The target was a chemoreceptor zinc-binding domain-containing protein from Pseudomonadota.

Target sequence, possibly a single domain of the protein: MNKADLLRVTRKAKSSHIRWRAYAQALVAGLDVPVDNAPVSHLSCGFGKWYYGEGARHLGHLDVYRNIETPHEILHDIYGCIHALIDDGKTEAATPMLEQLIGVSRTLLDAIQLLDREVMAMPDRHFPDHAAIHAGHMAEIPAGSSGFRALQAKAR

Starting minibinder, 63 residues: MRPTPKTPAGRRRQRRELRPELEAIIKDVQDTFPETFGNSDDPEVVANKNEAVSFLRDEIAKL

A model of the two together, with the target as the first chain:
């Protein structure tokens, strides 16, 4: 994996989650949103699969990388809660959750941009392909914070 | 006052009130993309922005 591949992953993640923020606002305003924007867990989205897999193996030692986990999970949880409330006809209860979603969206986007900036500043010799020889021995890690600690135990 | 809402329960709102809300959402998208990506002409970035904006503009056109 090179810098261009990473930036493609994070660019897709940022743009997808900006769309979710817009669709959450539309839901609370009383619109139907396209079905392909239904909630999924933070583990099952395209970014989440990368984040707990290849991304964690190569970048899981970085503070800027680890700082993405919590806002990403919370964004997915709030988005799912808003959908569930709207599906139940509880639009007024969804309004305060929308305010939380917008704040978490900003936090998530900022966290991903910090990762992008740190990776872009790295020399190519520090990039995951050079260091990944040892990371290839990391077992797949279940979701959860302990998986990141296991990845970090490898010498990078 | 009963234009018949045929489908979503959320259609109780008057269309006059809804237009400014949808326009504010479009503004948020159009502000957030350059804050996040700069003035990128990357086709994937432009397409993702346009998906959200086009959805909202189509909904405004139905009002």

None of these binders was made or tested, so every structure and binding effect described here is a prediction.

The first mutant changed the binder's Ile25 to Thr, which was predicted to leave a far poorer binder than the starting design. Ile25, on the first helix, had rested against the target's Ala22 and Gln25, and with Thr there the binder could not be placed reliably. Thr branches like Ile but is smaller and carries a hydroxyl, so this spot probably needed more nonpolar bulk. The starting design remained the running best.

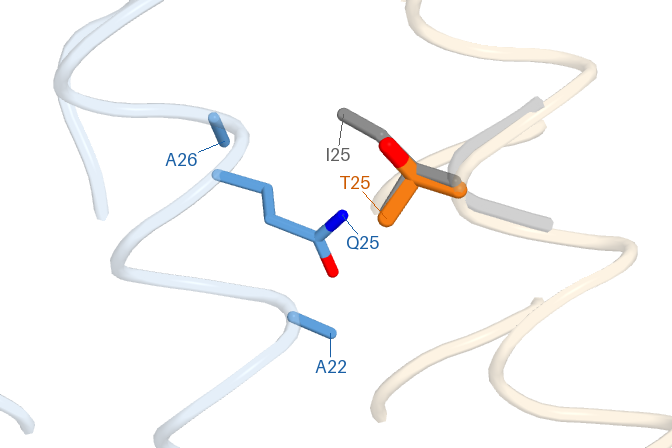
Ile25 to Thr near target Ala22, Gln25 and Ala26, with the old side chain in gray, the new one in orange and target residues in blue. Each close-up shows one of several predicted models, with close polar atoms joined by dashes; the text follows the consensus of the predictions, so the two can differ.

For Met1 to Arg, at the binder's N-terminus, the computed binding outlook was positive. Met1 had made no consistent contact, whereas Arg1 grazed the target's Ile86 and Asp87. A long, positive side chain may have been drawn to the acidic Asp87, though so faint a contact is a thin explanation. This mutant became the running best.

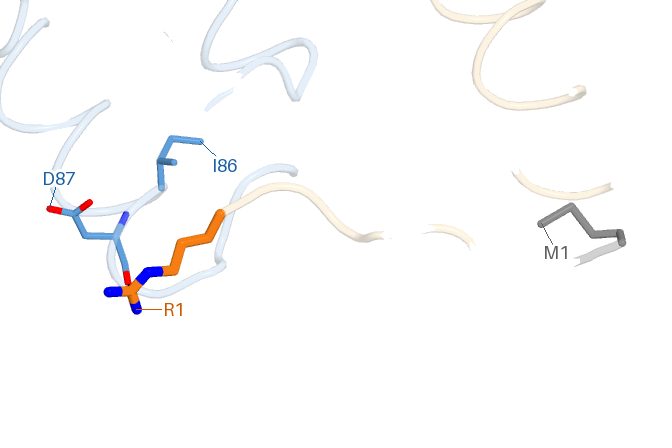
Met1 to Arg near target Ile86 and Asp87, with the old binder laid onto the new pose.

Pairing Arg1 to Lys with Glu59 to Phe made the modelled binder much less sticky toward the target. Lys1 kept the positive charge and still brushed the target's Ile86, but no longer reached Asp87. On the second helix, Phe59 lay against target Leu31, as Glu59 had. This mutant alone could not show which mutation was responsible, and neither was kept.

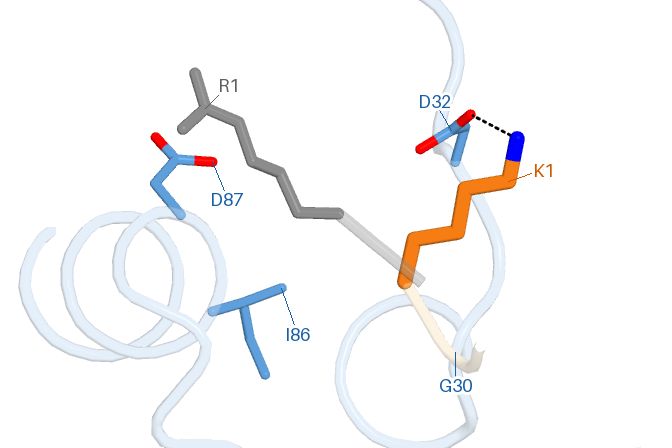
Arg1 to Lys, shown with target Gly30, Asp32, Ile86 and Asp87.

Against the running best, Glu59 to Phe by itself was predicted to give a far poorer binder, so it needed no help from Lys1 to do harm. The contacts did not explain this: position 59 still met the target's Leu31, and binder Glu44 even gained a salt bridge to target Lys12. An aromatic ring beside a leucine looks attractive on paper, but this position may have preferred a polar side chain.

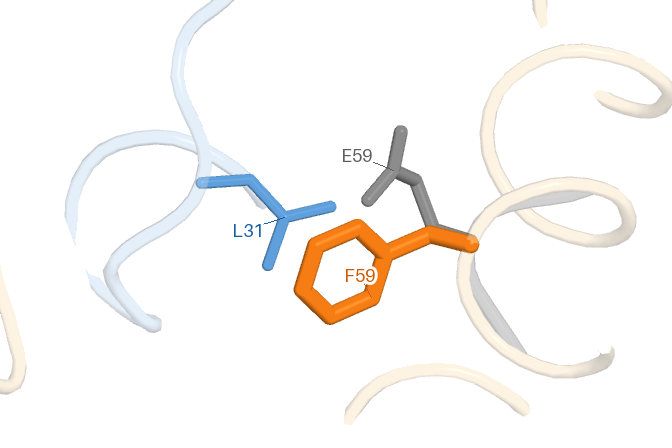
Glu59 to Phe beside target Leu31.

The predicted outlook for Arg2 to Lys, in the binder's N-terminal loop, was negative. Arg2 had leaned on the target's Asp32, while Lys2 found no lasting partner. Both are positively charged, so the difference may have come from the longer reach and broader hydrogen-bonding head of Arg. Arg2 stayed.

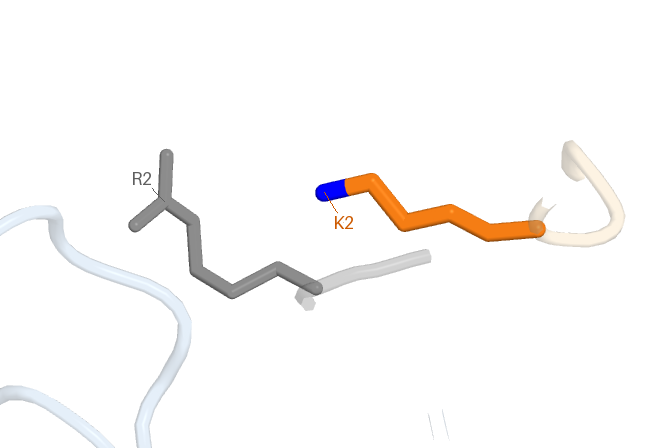
Arg2 to Lys, with the old binder laid onto the new pose and no target residue near enough to draw.

Changing Glu21 to Tyr on the first helix rendered the binder less sticky in the prediction. Glu21 had only skimmed the target's Ala29. Tyr21 settled against Ala29 and Gln25 and hydrogen-bonded to the Gln25 backbone. Elsewhere, binder Phe37 picked up target Ile18, but binder Phe55 lost target Leu31. The large ring may have won its local contacts at the expense of the second helix's fit, and it was dropped.

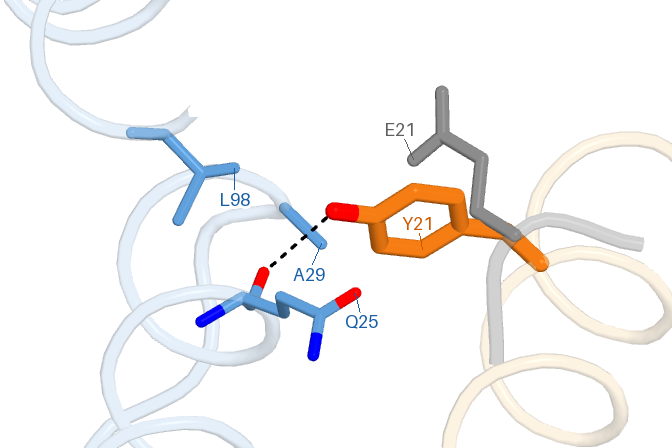
Glu21 to Tyr with target Gln25, Ala29 and Leu98.

Phe33 to Arg, further along the first helix, was expected to bind far more poorly than the running best. Phe33 had covered the target's Ser15 and Ile18, but Arg33 held on to neither, and the binder shifted. Its Thr36 came away from target Lys14 and Ile18, and its Phe37 from target Arg11, although its Val45 gained Ser15. A positive charge was probably a poor substitute for a nonpolar ring on a target helix already rich in Arg and Lys.

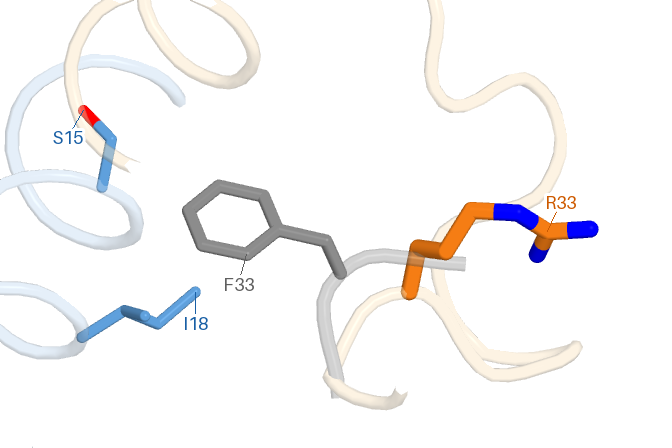
Phe33 to Arg beside target Ser15 and Ile18.

For Phe55 to Asp, on the second helix, the computed outlook was strongly negative. Phe55 had nestled among the target's Tyr23, Leu31, Val33 and Pro34, and the mutant had no dependable bound arrangement. Those residues form a hydrophobic patch, where a short carboxylate would likely fill little space and pay heavily for shedding its water.

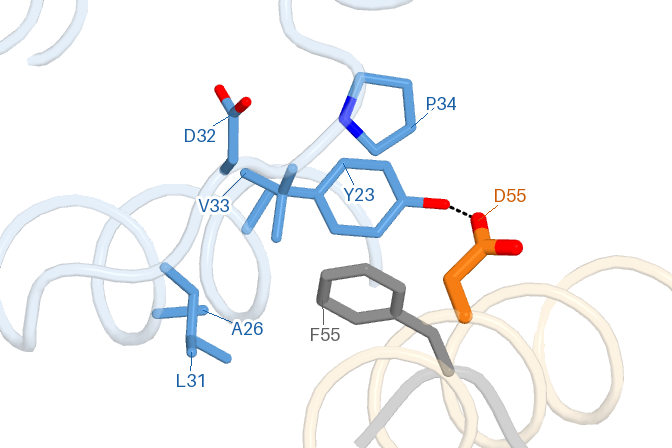
Phe55 to Asp among target Tyr23, Ala26, Leu31, Asp32, Val33 and Pro34.

At the same position, Phe55 to His left the modelled binder much less sticky, again with no trustworthy placement on the target. His retains a flat aromatic ring but is smaller and more polar. Ring shape alone apparently did not satisfy the patch around target Tyr23 and Leu31, and the running best kept Phe55.

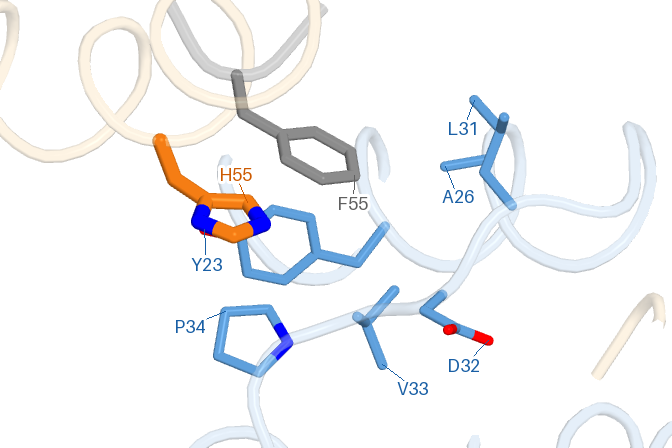
Phe55 to His among target Tyr23, Ala26, Leu31, Asp32, Val33 and Pro34.

Two second-helix mutations, Glu44 to Asp and Glu59 to Asn, were together predicted to make a better binder. Each shortened a polar side chain and kept its partner, Asp44 against the target's Lys12 and Asn59 against its Leu31. The binder shifted, bringing its Glu21 onto target Ala29 and its Leu22 and Ile25 onto target Ala26, while its Thr36 lost target Lys14. The pair preserved a negative charge near a lysine and removed one near a leucine, and may have let the first helix seat more closely. Neither mutation could be credited alone, and both joined Arg1 in the running best.

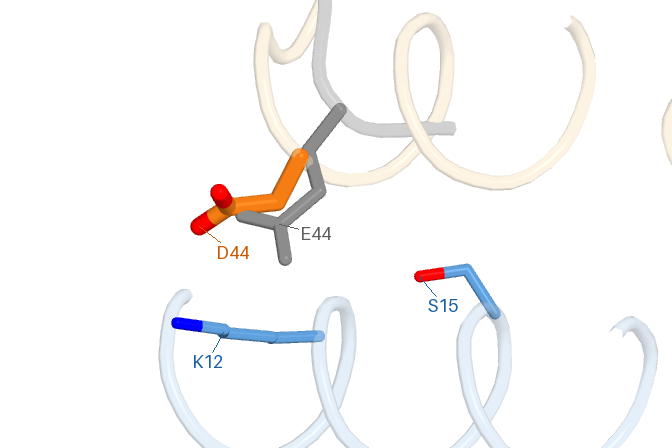
Glu44 to Asp near target Lys12 and Ser15.

The modelled outlook for Phe33 to Met with Ser54 to Asn was negative. Met33 reached the same target residues as Phe, Ser15 and Ile18, and position 54 on the second helix had no stable contact either way. Binder Thr36 regained target Lys14 and binder Asn48 hydrogen-bonded to target Ser16, but Leu22 and Ile25 lifted off target Ala26, and binder Glu51 came near the like-charged target Asp36. The lost packing and the repulsion may have outweighed the gains.

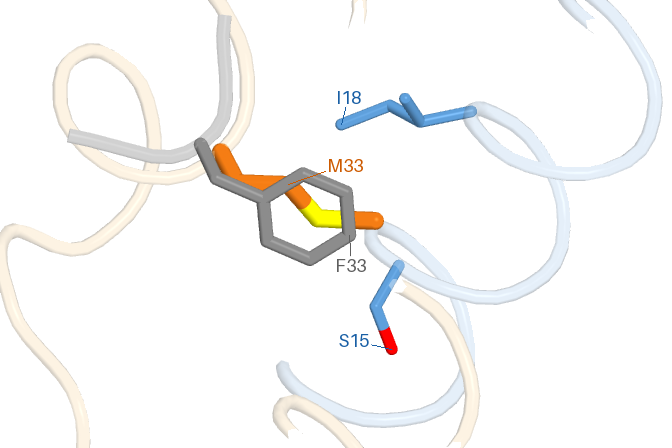
Phe33 to Met beside target Ser15 and Ile18.

Combining Phe33 to Met with Ala47 to Gly was computed to make the binder less sticky. Met33 again met the target's Ser15 and Ile18, and position 47 had no regular partner before or after. The hydrogen bond from binder Asn48 to target Ser16 appeared again, but Glu21 lost target Ala29, and Leu22 and Ile25 lost target Ala26. Gly tends to loosen helices, so either mutation could have contributed.

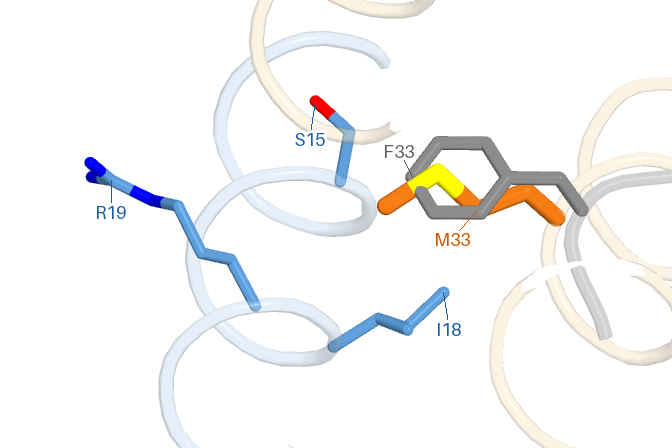
Phe33 to Met with target Ser15, Ile18 and Arg19.

Against the running best, Val45 to Ile with Ser54 to Asn was predicted to leave a poorer binder. Val45, early in the second helix, had touched the target's Arg11 and Ser15, whereas Ile45 touched only Arg11. Binder Asn48 also stopped resting on target Ser16. The extra carbon may have propped this end of the helix away, though Asn54, still without a steady contact, could not be ruled out.

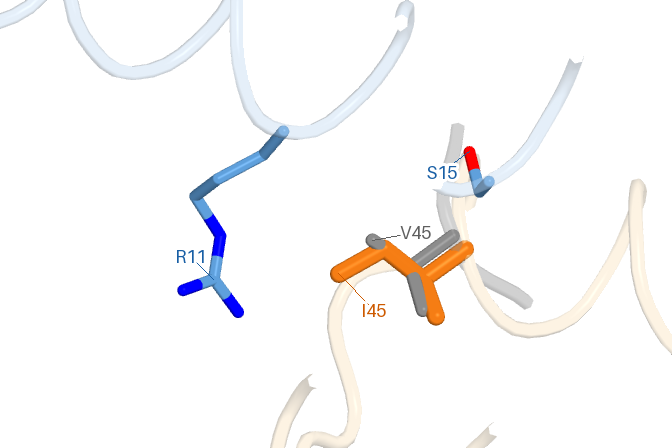
Val45 to Ile near target Arg11 and Ser15.

For Phe33 to Met with Glu51 to Met, the predicted outlook was negative. Met51, on the second helix, still lay along the target's Arg19 but could not form the salt bridge that Glu51 had made. Met33 kept target Ser15 and Ile18, while target Ala26 traded the binder's Leu22 and Ile25 for Phe55. All three mutants containing Met33 had lost those same Ala26 contacts, hinting that the rigid Phe ring helped position the first helix, although Met33 was not tried alone.

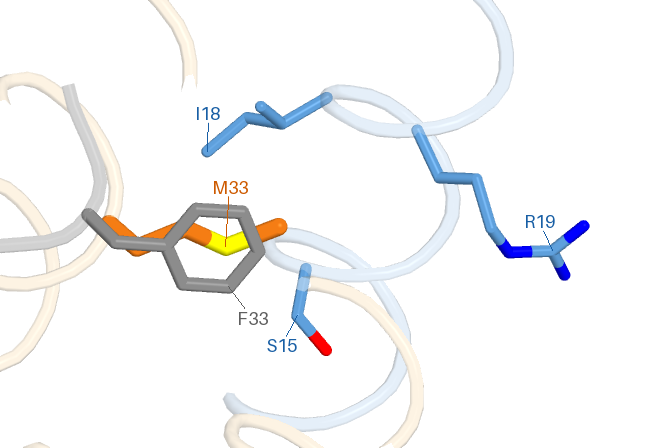
Phe33 to Met, shown alongside target Ser15, Ile18 and Arg19.

Leu22 to Asp with Leu56 to Val, one mutation on each helix, rendered the binder far less sticky in the prediction. Leu22 had sat against the target's Ala26 and Leu31, and Leu56 had just reached Ala26. No convincing complex emerged for the mutant. A charge on that nonpolar surface was the likelier cause, but Val is also smaller than Leu and less comfortable in a helix.

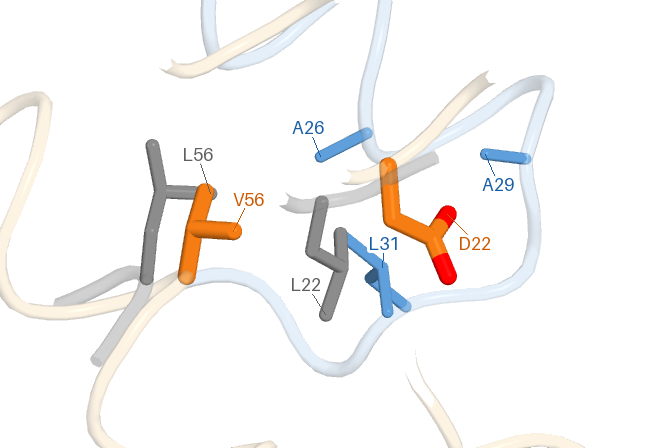
Leu22 to Asp and Leu56 to Val with target Ala26, Ala29 and Leu31.

Gln14 to Leu together with Ala52 to Glu was expected to yield a far poorer binder. Gln14, on the first helix, had made no persistent contact, while Ala52, on the second, had tucked against the target's Arg19. The mutant's position on the target was uncertain. Glu might seem a natural partner for Arg, but there may have been room for little more than a methyl group. Leu14 could also have played a part.

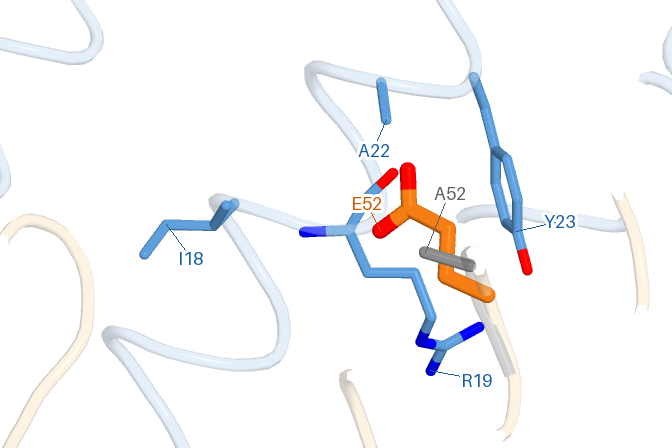
Ala52 to Glu near target Ile18, Arg19, Ala22 and Tyr23, with the mutant laid onto the earlier design's pose.

The computed outlook for Asn48 to Tyr, on the second helix, was negative. Asn48 had hydrogen-bonded to the target's Ser15 and Arg19 while resting on Ser15 and Ser16. Tyr48 spread across all three and Lys12, but made neither bond. New hydrogen bonds linked binder Asp28 to target Gln25 and the binder's Val45 backbone to Ser15, and Thr36 regained target Lys14. However, Phe33 lost Ser15, and Leu22 and Ile25 lost target Ala26. A small, well-placed amide seemed to be worth more than broad coverage.

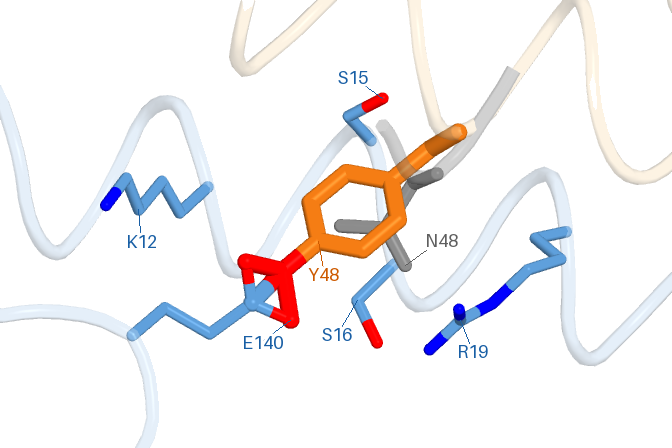
Asn48 to Tyr with target Lys12, Ser15, Ser16, Arg19 and Glu140.

Val29 to Ile with Phe55 to Val made the modelled binder much less sticky and left it without a credible docking position. Val29, on the first helix, had only brushed the target's Ala22, whereas Phe55 had spanned Tyr23, Leu31 and Val33. Val55 was hydrophobic but probably too short to cover that patch, though the effect of Ile29 could not be separated.

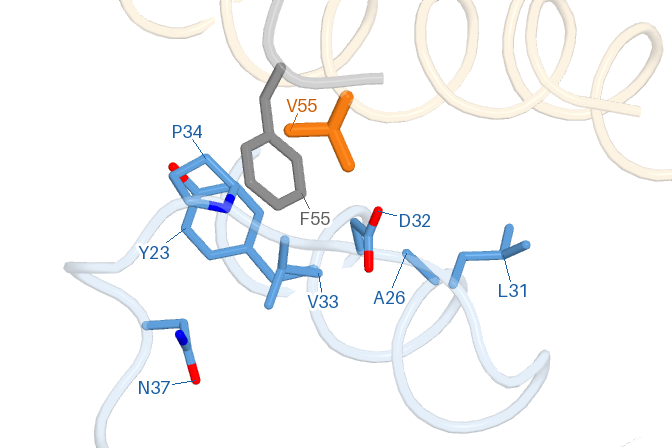
Phe55 to Val among target Tyr23, Ala26, Leu31, Asp32, Val33, Pro34 and Asn37.

The best design overall carried Met1 to Arg, Glu44 to Asp and Glu59 to Asn. It was predicted to bind far better than the starting design, with a confidently modelled interface.

Final sequence: RRPTPKTPAGRRRQRRELRPELEAIIKDVQDTFPETFGNSDDPDVVANKNEAVSFLRDNIAKL

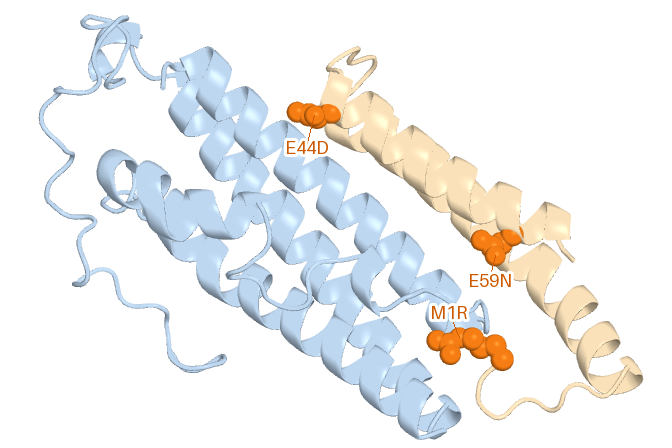
The final complex, with the target in pale blue, the binder in pale orange and side chains that differ from the start as orange spheres.

The predictions favored a binder that covered this target's nonpolar surface with well-fitted hydrophobic side chains: Phe55 on the target's Tyr23, Leu31 and Val33, Leu22 and Ile25 around its Ala26, and Phe33, alongside Phe37, over its Ser15 and Ile18. Around these, acidic binder residues faced the target's positive ones, with Asp28 at Arg21, Asp42 at Arg11, Asp44 at Lys12 and Glu51 at Arg19, although the first two were never varied. Compact residues seemed to suit the rest of the second helix's contact face, namely Val45, the hydrogen-bonding Asn48, Ala52 and Asn59. Arg was preferred at positions 1 and 2, though neither was a firm part of the final interface.

The predictions argued against polar or charged replacements for the hydrophobic anchors, and against large aromatics at binder positions 21, 48 and 59. Extra contacts at one spot were no guarantee of better predicted binding, especially when they came with lost packing on the target's Ala26 or Leu31.